# Side-chain swaps in a nanobody designed against a DUF6303 family protein

Target, a DUF6303 family protein: MTTYRVVLAQGPRGNWRLFVALPGRVADWPTEEFAGTAIPSVSARAAALGRLGYRLAAGAFWGWDEDSDTAGGVILLAGAEVQPA

Starting binder, a nanobody (VHH) of 124 residues: QVKLEESGGGLVQAGGSLRLSCAASERTFSRHSMAWFRQAPGAEREFVAVITRRGIITYYADSVKGRFTISRDNAKVTVYLQMNNLKREDTAVYFCAVRGDIDDDNILSGFGYWGQGTQVTVSS

Predicted structure:
């Protein structure tokens, strides 16, 4: 079964979004947005993946990293392996 | 002016390997995601691989997954692309990129700093 990467990313206004990285144009990647600024729970991420047609791969877990915005602030990211549901 | 210098491109036979390097002149780029993109003649530039600041998250275009490995050395402010089992469809100019502005929703749309590219040519 082919697996893909899902990324959960904090936007510049603190908004969270989730996308599945696929071949082709980035603009066409399946994406879900979350309300509010709280880190989405594992179950909320799974529900969003389900709406996109994906599920976490067996044994997958979320790994966290960070990036910087132009003002030097921290942007949080998380990634995991997914597969078509 | 930010400078990204790619190296390691060249001519290689199918099934062979190359390792691309990209050194950044700005030390602060060690705090940002870095990526490789490629562009074949007449095609749109396409995503190849990205690595986050600390290297904990990597992801790849499906066409290179399992064959290419992105890595970074933050002390040298350098990103690498190890390319194994090269195929003719991998022929392209490969560009290093660094995330500049995270101003909108897509991790890949925020790459504002680009190298000039290095040619990779895979012969059959």
């Amino acid at each position: 079964m082919t697996t893909y990467r899902v990324v959960l990313a904090q936007g510049p206004r603190g908004n969270w979004r989730l996308f599945v990285a696929l071949p082709g144009r980035v603009a066409d990647w399946p994406t879900e947005e979350f309300a509010g600024t709280a880190i989405p729970s594992v179950s909320a991420r799974a529900a969003a993946l389900g709406r996109l047609g994906y599920r976490l791969a067996a044994g997958a877990f979320w790994g966290w990293d960070e990036d910087s915005d132009t003002a030097g602030g921290v942007i949080l990211l998380a990634g995991a392996e997914v597969q078509p549901a | 002016q930010v400078k990204l210098e790619e190296s390691g491109g060249g001519l290689v036979q199918a099934g062979g390997s190359l390792r691309l390097s990209c050194a950044a002149s700005e030390r602060t780029f060690s705090r940002h995601s870095m990526a490789w993109f490629r562009q074949a003649p007449g095609a749109e530039r396409e995503f190849v691989a990205v690595i986050t600041r600390r290297g904990i998250i990597t992801y790849y275009a499906d066409s290179v997954k399992g064959r290419f490995t992105i890595s970074r050395d933050n002390a040298k402010v350098t990103v690498y692309l190890q390319m194994n089992n090269l195929k003719r469809e991998d022929t392209a100019v490969y560009f290093c990129a660094v995330r500049g502005d995270i101003d909108d929703d897509n991790i890949l749309s925020g790459f504002g700093y680009w190298g000039q590219g290095t040619q990779v040519t895979v012969s059959s």

The site on the target consisted mostly of β-strands. It included a polar, acidic stretch (D65, E66, D67, S68, D69 and the loop residue T70), hydrophobic residues such as V7, F19, W29, I75 and L77, and the basic residues R5 and R17. Numbering runs sequentially along each chain and follows no antibody scheme.

All structures and binding changes described here were computed, not measured. Each trial was built on the best design so far, called the reference, and compared with it. The first reference was the starting nanobody, which could not be placed on the target with confidence.

## Trial 1: T58V

The swap T58V in CDR2 was computed to be neutral and was not kept. Valine replaced a hydroxyl with a methyl group while preserving the branched shape. Neither version had a reliable pose, so there were no contacts to compare.

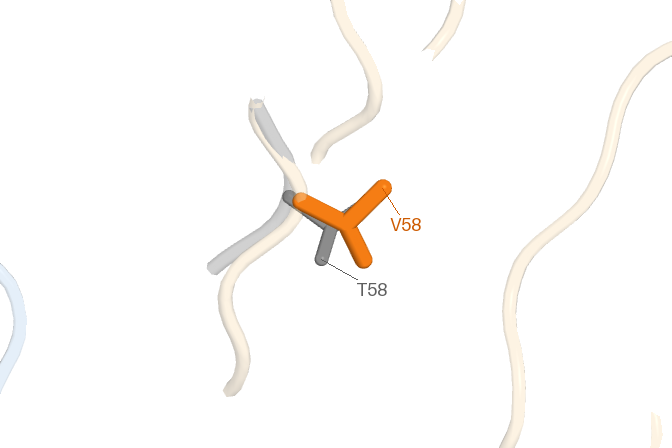
T58V is shown with the old side chain in gray and the new one in orange, with no target residue (blue in the close-ups) near enough to be drawn. Only one of the repeated predictions is pictured each time, with dashes for its possible hydrogen bonds; a bond that most other predictions lack is treated as absent in the text.

## Trial 2: D101R

Reversing a charge in CDR3 with D101R was computed to be strongly favorable, and the variant became the reference. The nanobody now had a well-defined pose, although R101 only grazed target D69. So light a contact does not explain the size of the gain. Plausibly, the swap relieved repulsion from the acidic stretch and added long-range attraction.

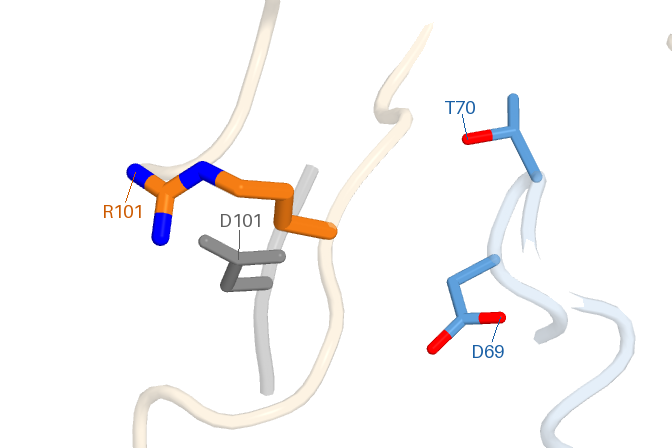
D101R is shown with target D69 and T70.

## Trial 3: I57M

I57M, in CDR2, was predicted to be strongly unfavorable and was discarded. Binder I57 had rested against target V7, L77, A78 and G79, whereas the methionine variant could not be placed reliably. Methionine is also hydrophobic, but its longer, more flexible chain may have fitted this nonpolar patch poorly.

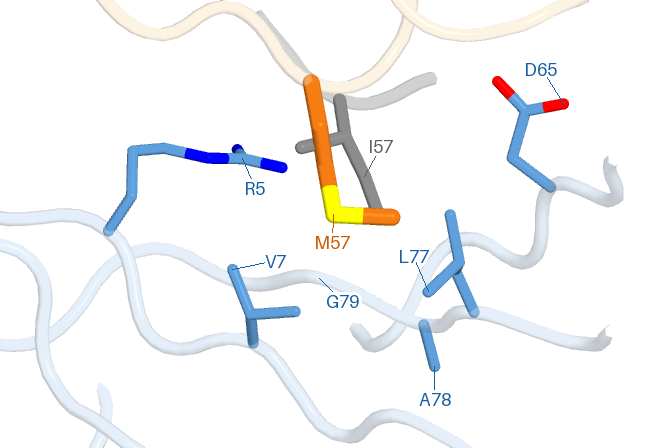
I57M is shown with target R5, V7, D65, L77, A78 and G79.

## Trial 4: I56G

The neighboring swap I56G was computed to be highly unfavorable, so isoleucine stayed. Binder I56 had packed against target G63, W64 and D65, while its backbone formed hydrogen bonds to R5 and D65. With glycine, no dependable pose remained. Removing the side chain probably sacrificed packing and loosened the backbone that made those bonds.

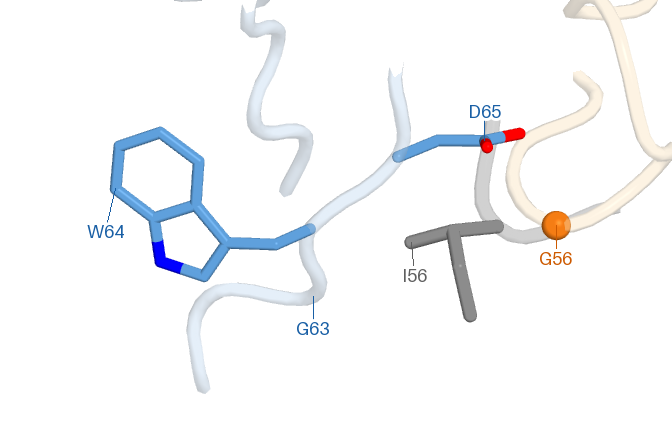
I56G is shown with target G63, W64 and D65.

## Trial 5: R99N

For R99N in CDR3, the prediction was strongly unfavorable, and the reference was unchanged. Binder R99 had formed a salt bridge with target D67. Asparagine is shorter and uncharged, and the variant had no convincing placement, which suggests that the charge pair helped to anchor the loop.

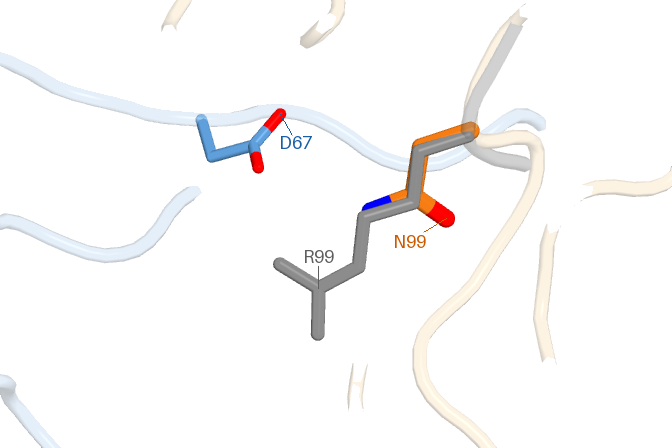
R99N is shown with target D67, with the variant laid onto the earlier design's pose.

## Trial 6: G100L

Adding a side chain in CDR3 with G100L made essentially no computed difference, and glycine was retained. Both residues formed backbone hydrogen bonds with target T70. Leucine also packed against T70, but binder Y113 lost its contact with that residue, and binder I102 lost its contact with target V74. The gain and losses may have canceled.

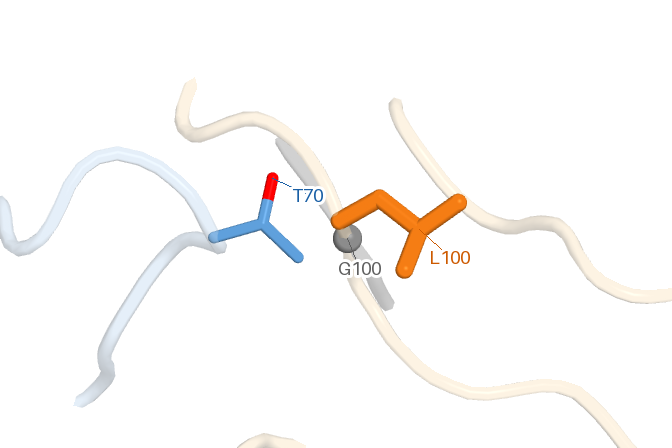
G100L is shown with target T70.

## Trial 7: I57L

The CDR2 swap I57L was computed to be strongly unfavorable and was dropped. In place of isoleucine's packing against target V7, L77, A78 and G79, there was no trustworthy pose. Leucine has the same atoms as isoleucine but branches one carbon farther from the backbone. Together with I57M, this suggested that the position depended on isoleucine's β-branched shape as well as its hydrophobicity.

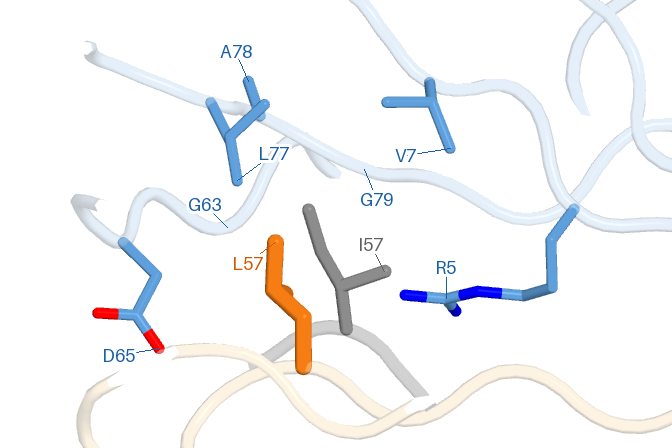
I57L is shown with target R5, V7, G63, D65, L77, A78 and G79.

## Trial 8: R54F

R54F, in CDR2, was computed to be favorable and was carried forward. Arginine had formed a hydrogen bond to the backbone of target W64. Phenylalanine gave this up, kept the backbone hydrogen bond and packing with D65, and added packing against E66. Elsewhere, binder I102 lost contact with target V74.

An arginine might seem ideal beside acidic residues, but this one had made no salt bridge. A rigid ring lying against their carbon atoms may have suited the position better.

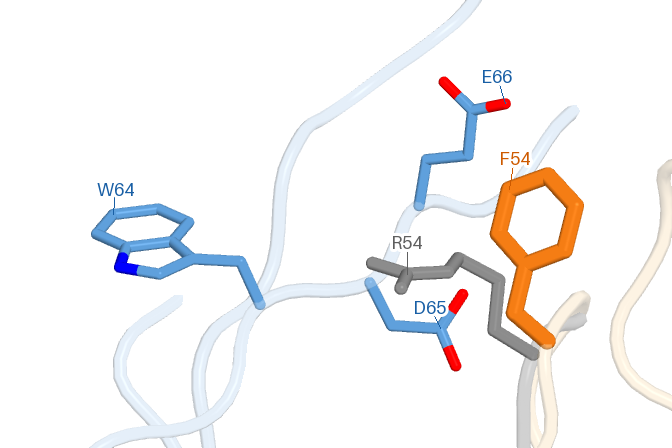
R54F is shown with target W64, D65 and E66.

## Trial 9: H32Y

In CDR1, H32Y was predicted to be highly unfavorable and was rejected. Histidine had lain against target S68, D69 and T70, with a hydrogen bond to the S68 backbone. Tyrosine packed only against S68 and bonded to the D69 backbone instead.

Binder K65 gained a hydrogen bond to target T3, but binder Y59 lost its bond to target L22. Target T70 also lost its backbone pairing with binder G100 and its packing with Y113. The larger ring seems to have disturbed the fit well beyond CDR1.

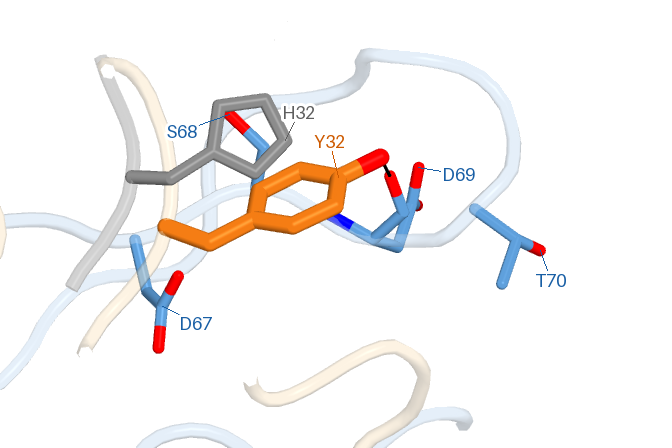
H32Y is shown with target D67, S68, D69 and T70.

## Trial 10: T52N/I102K

The double swap T52N/I102K was computed to be strongly unfavorable, and neither change was kept. In CDR2, T52 had packed against target D65 and formed a hydrogen bond to it. In CDR3, I102 had lain against target D67, S68, D69 and I75. The variant could not be positioned with confidence. Altered hydrogen-bond geometry or lost hydrophobic packing could have been responsible, but the swaps were not tested separately.

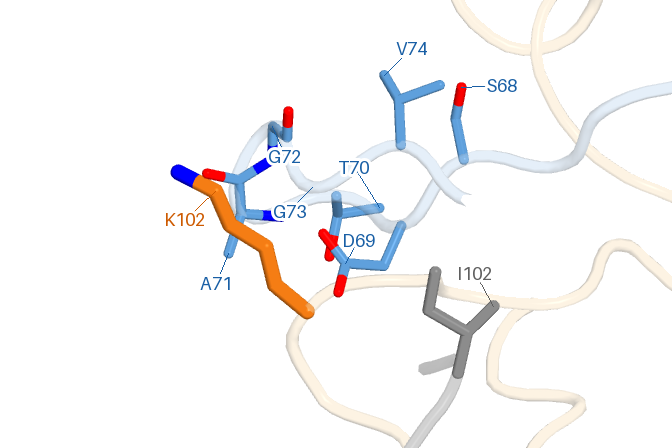
I102K is shown with target residues S68 through V74, with the variant laid onto the earlier design's pose.

## Trial 11: D103M

The computed effect of D103M in CDR3 was neutral, so the reference stood. Aspartate had only brushed target P12, and methionine made similarly faint contact with P12 and R17. The position was probably too peripheral for this change to matter.

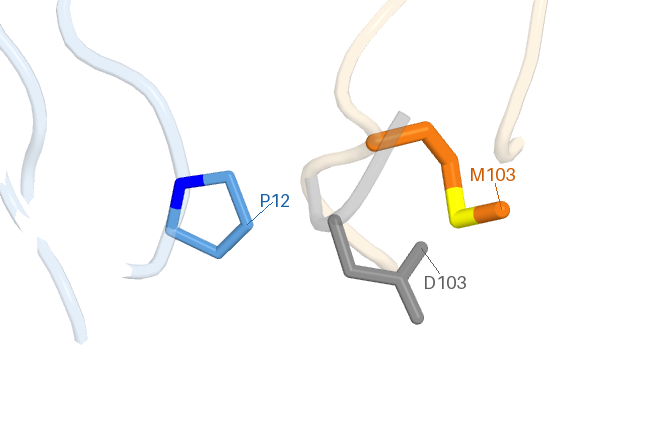
D103M is shown with target P12.

## Trial 12: H32N

H32N, in CDR1, was computed to be strongly unfavorable and was set aside. Asparagine preserved the hydrogen bond to the backbone of target S68 but lacked histidine's packing against S68, D69 and T70. Binder I102 also lost contact with S68, and binder Y59 lost its bond to target L22. Since both a larger and a smaller residue fared poorly, histidine appeared to offer a particular combination of ring size and hydrogen bonding.

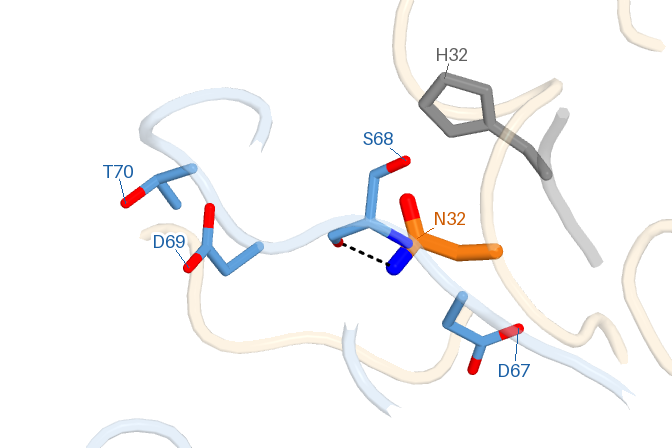
H32N is shown with target D67, S68, D69 and T70.

## Trial 13: Y59F

Removing a hydroxyl in CDR2 with Y59F was predicted to be neutral, and tyrosine remained. Phenylalanine kept the packing against target R5, A21 and W29 and added V7, while the hydrogen bond to the L22 backbone disappeared. That bond was apparently dispensable, or else the added packing made up for it.

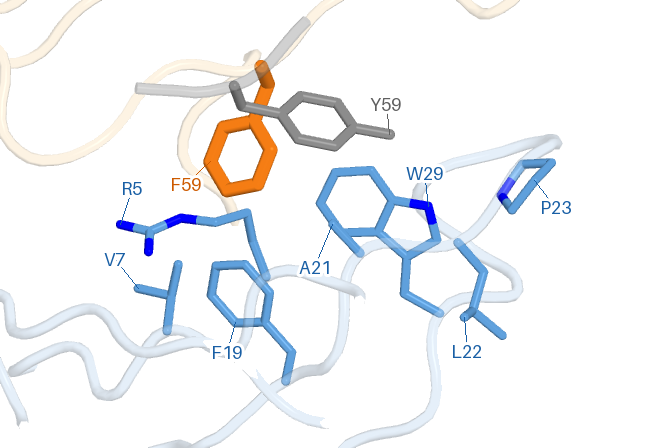
Y59F is shown with target R5, V7, F19, A21, L22, P23 and W29.

## Trial 14: D105Y

The CDR3 swap D105Y was computed to be favorable and entered the reference. Aspartate had contacted only target R17, forming a salt bridge. Tyrosine spread across target A9, Q10, G11, N15, W16 and R17 and formed a hydrogen bond to the N15 backbone. The broader contact presumably outweighed the loss of both the salt bridge and the packing between binder N106 and target V26.

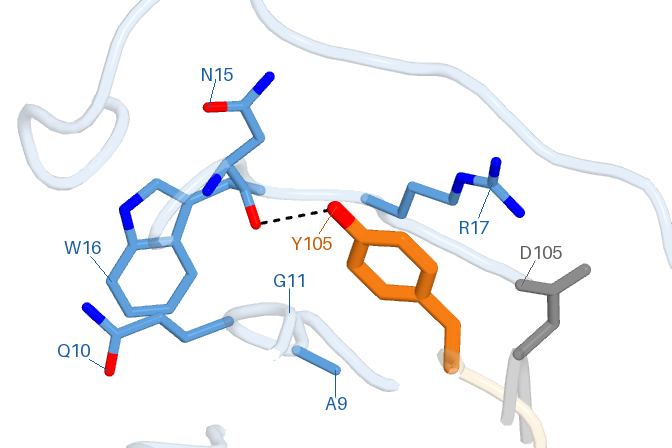
D105Y is shown with target A9, Q10, G11, N15, W16 and R17.

## Trial 15: I56M

I56M, in CDR2, left predicted binding about the same and was not adopted. Methionine reproduced the packing against target G63, W64 and D65 and the backbone hydrogen bonds to R5 and D65. Binder N106 regained target V26, while binder Y105 lost its packing against target Q10 and N15. Set beside I56G, this implied that position 56 needed some bulk but was less particular about shape than position 57.

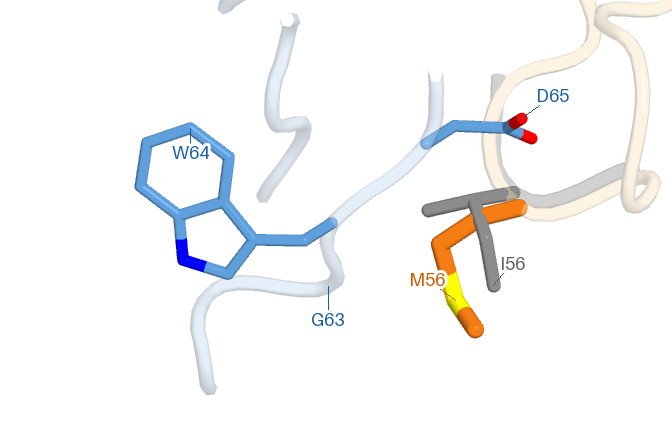
I56M is shown with target G63, W64 and D65.

## Trial 16: S33G/I107L

Together, S33G/I107L were computed to be favorable, and both were kept. In CDR1, glycine gave up serine's side-chain hydrogen bond to target D67 but retained the backbone one. In CDR3, isoleucine had scarcely reached target F19, whereas leucine packed against both F19 and V7.

Nearby contacts rearranged. Binder R53 traded a backbone hydrogen bond to target D65 for backbone pairing with E66, and a backbone bond to target R5 passed from binder I56 to T58. Binder I57 gained packing against target D65, and binder R31 lost its backbone pairing with target S68. Better hydrophobic packing, extra room at position 33 or both could explain the gain, so neither swap can be credited alone.

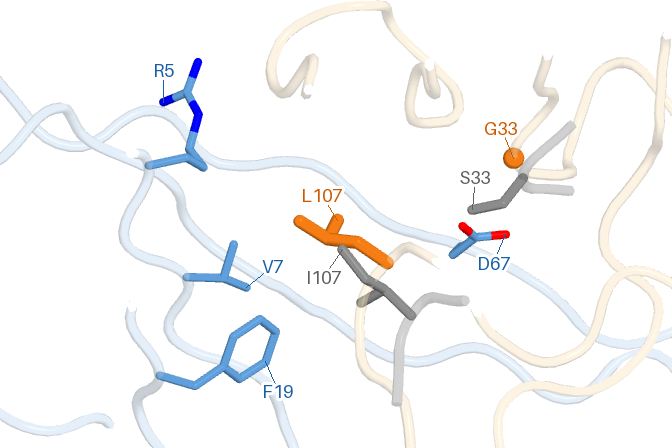
S33G/I107L is shown with target R5, V7, F19 and D67.

## The final design: S33G/R54F/D101R/D105Y/I107L

The best design overall was the product of trial 16: QVKLEESGGGLVQAGGSLRLSCAASERTFSRHGMAWFRQAPGAEREFVAVITRFGIITYYADSVKGRFTISRDNAKVTVYLQMNNLKREDTAVYFCAVRGRIDDYNLLSGFGYWGQGTQVTVSS

Its predicted binding was far more favorable than that of the starting nanobody, and its interface was modelled with confidence. In this complex, binder Y105 packed against target D67, I75 and L77, with a side-chain hydrogen bond to D67 and a backbone one to R17. These contacts differed from those in trial 14, so the ring's exact placement remained uncertain.

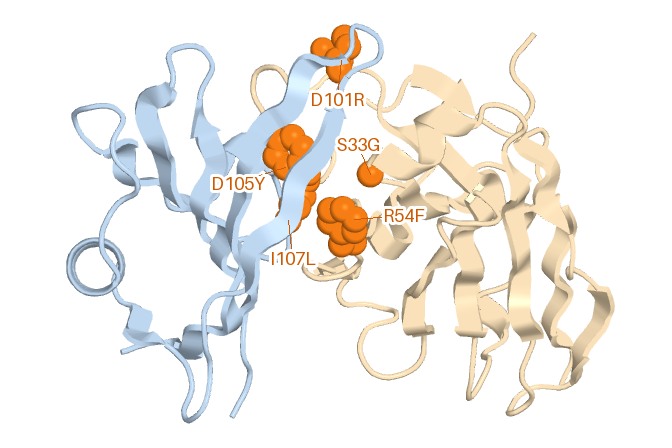
The final complex is shown with the target in pale blue, the binder in pale orange and the side chains that differ from the start as orange spheres.

## What this target wants from a binder

Along the target's acidic stretch, the predictions favor an arginine at binder position 99 to pair with D67, and a histidine at 32 to fit against S68, D69 and T70. They strongly prefer arginine to aspartate at 101. Positive charge is not preferred everywhere, since phenylalanine outperformed arginine at 54. Binder T52 and I102 also contact this stretch and are best retained, although they were only tested together.

For packing, the predictions favor isoleucine specifically at binder position 57, a substantial hydrophobic side chain at 56, and tyrosine over aspartate at 105. Either tyrosine or phenylalanine serves at 59, against target A21 and W29. Leucine at 107, reaching target V7 and F19, is favored in combination with glycine at 33.

The swaps predicted to do the most harm are those that remove the charge at 99, strip the side chain from 56, resize the residue at 32 or reshape the one at 57, along with the T52N/I102K pair. Larger hydrophobic residues at 100 and 103 brought no computed benefit.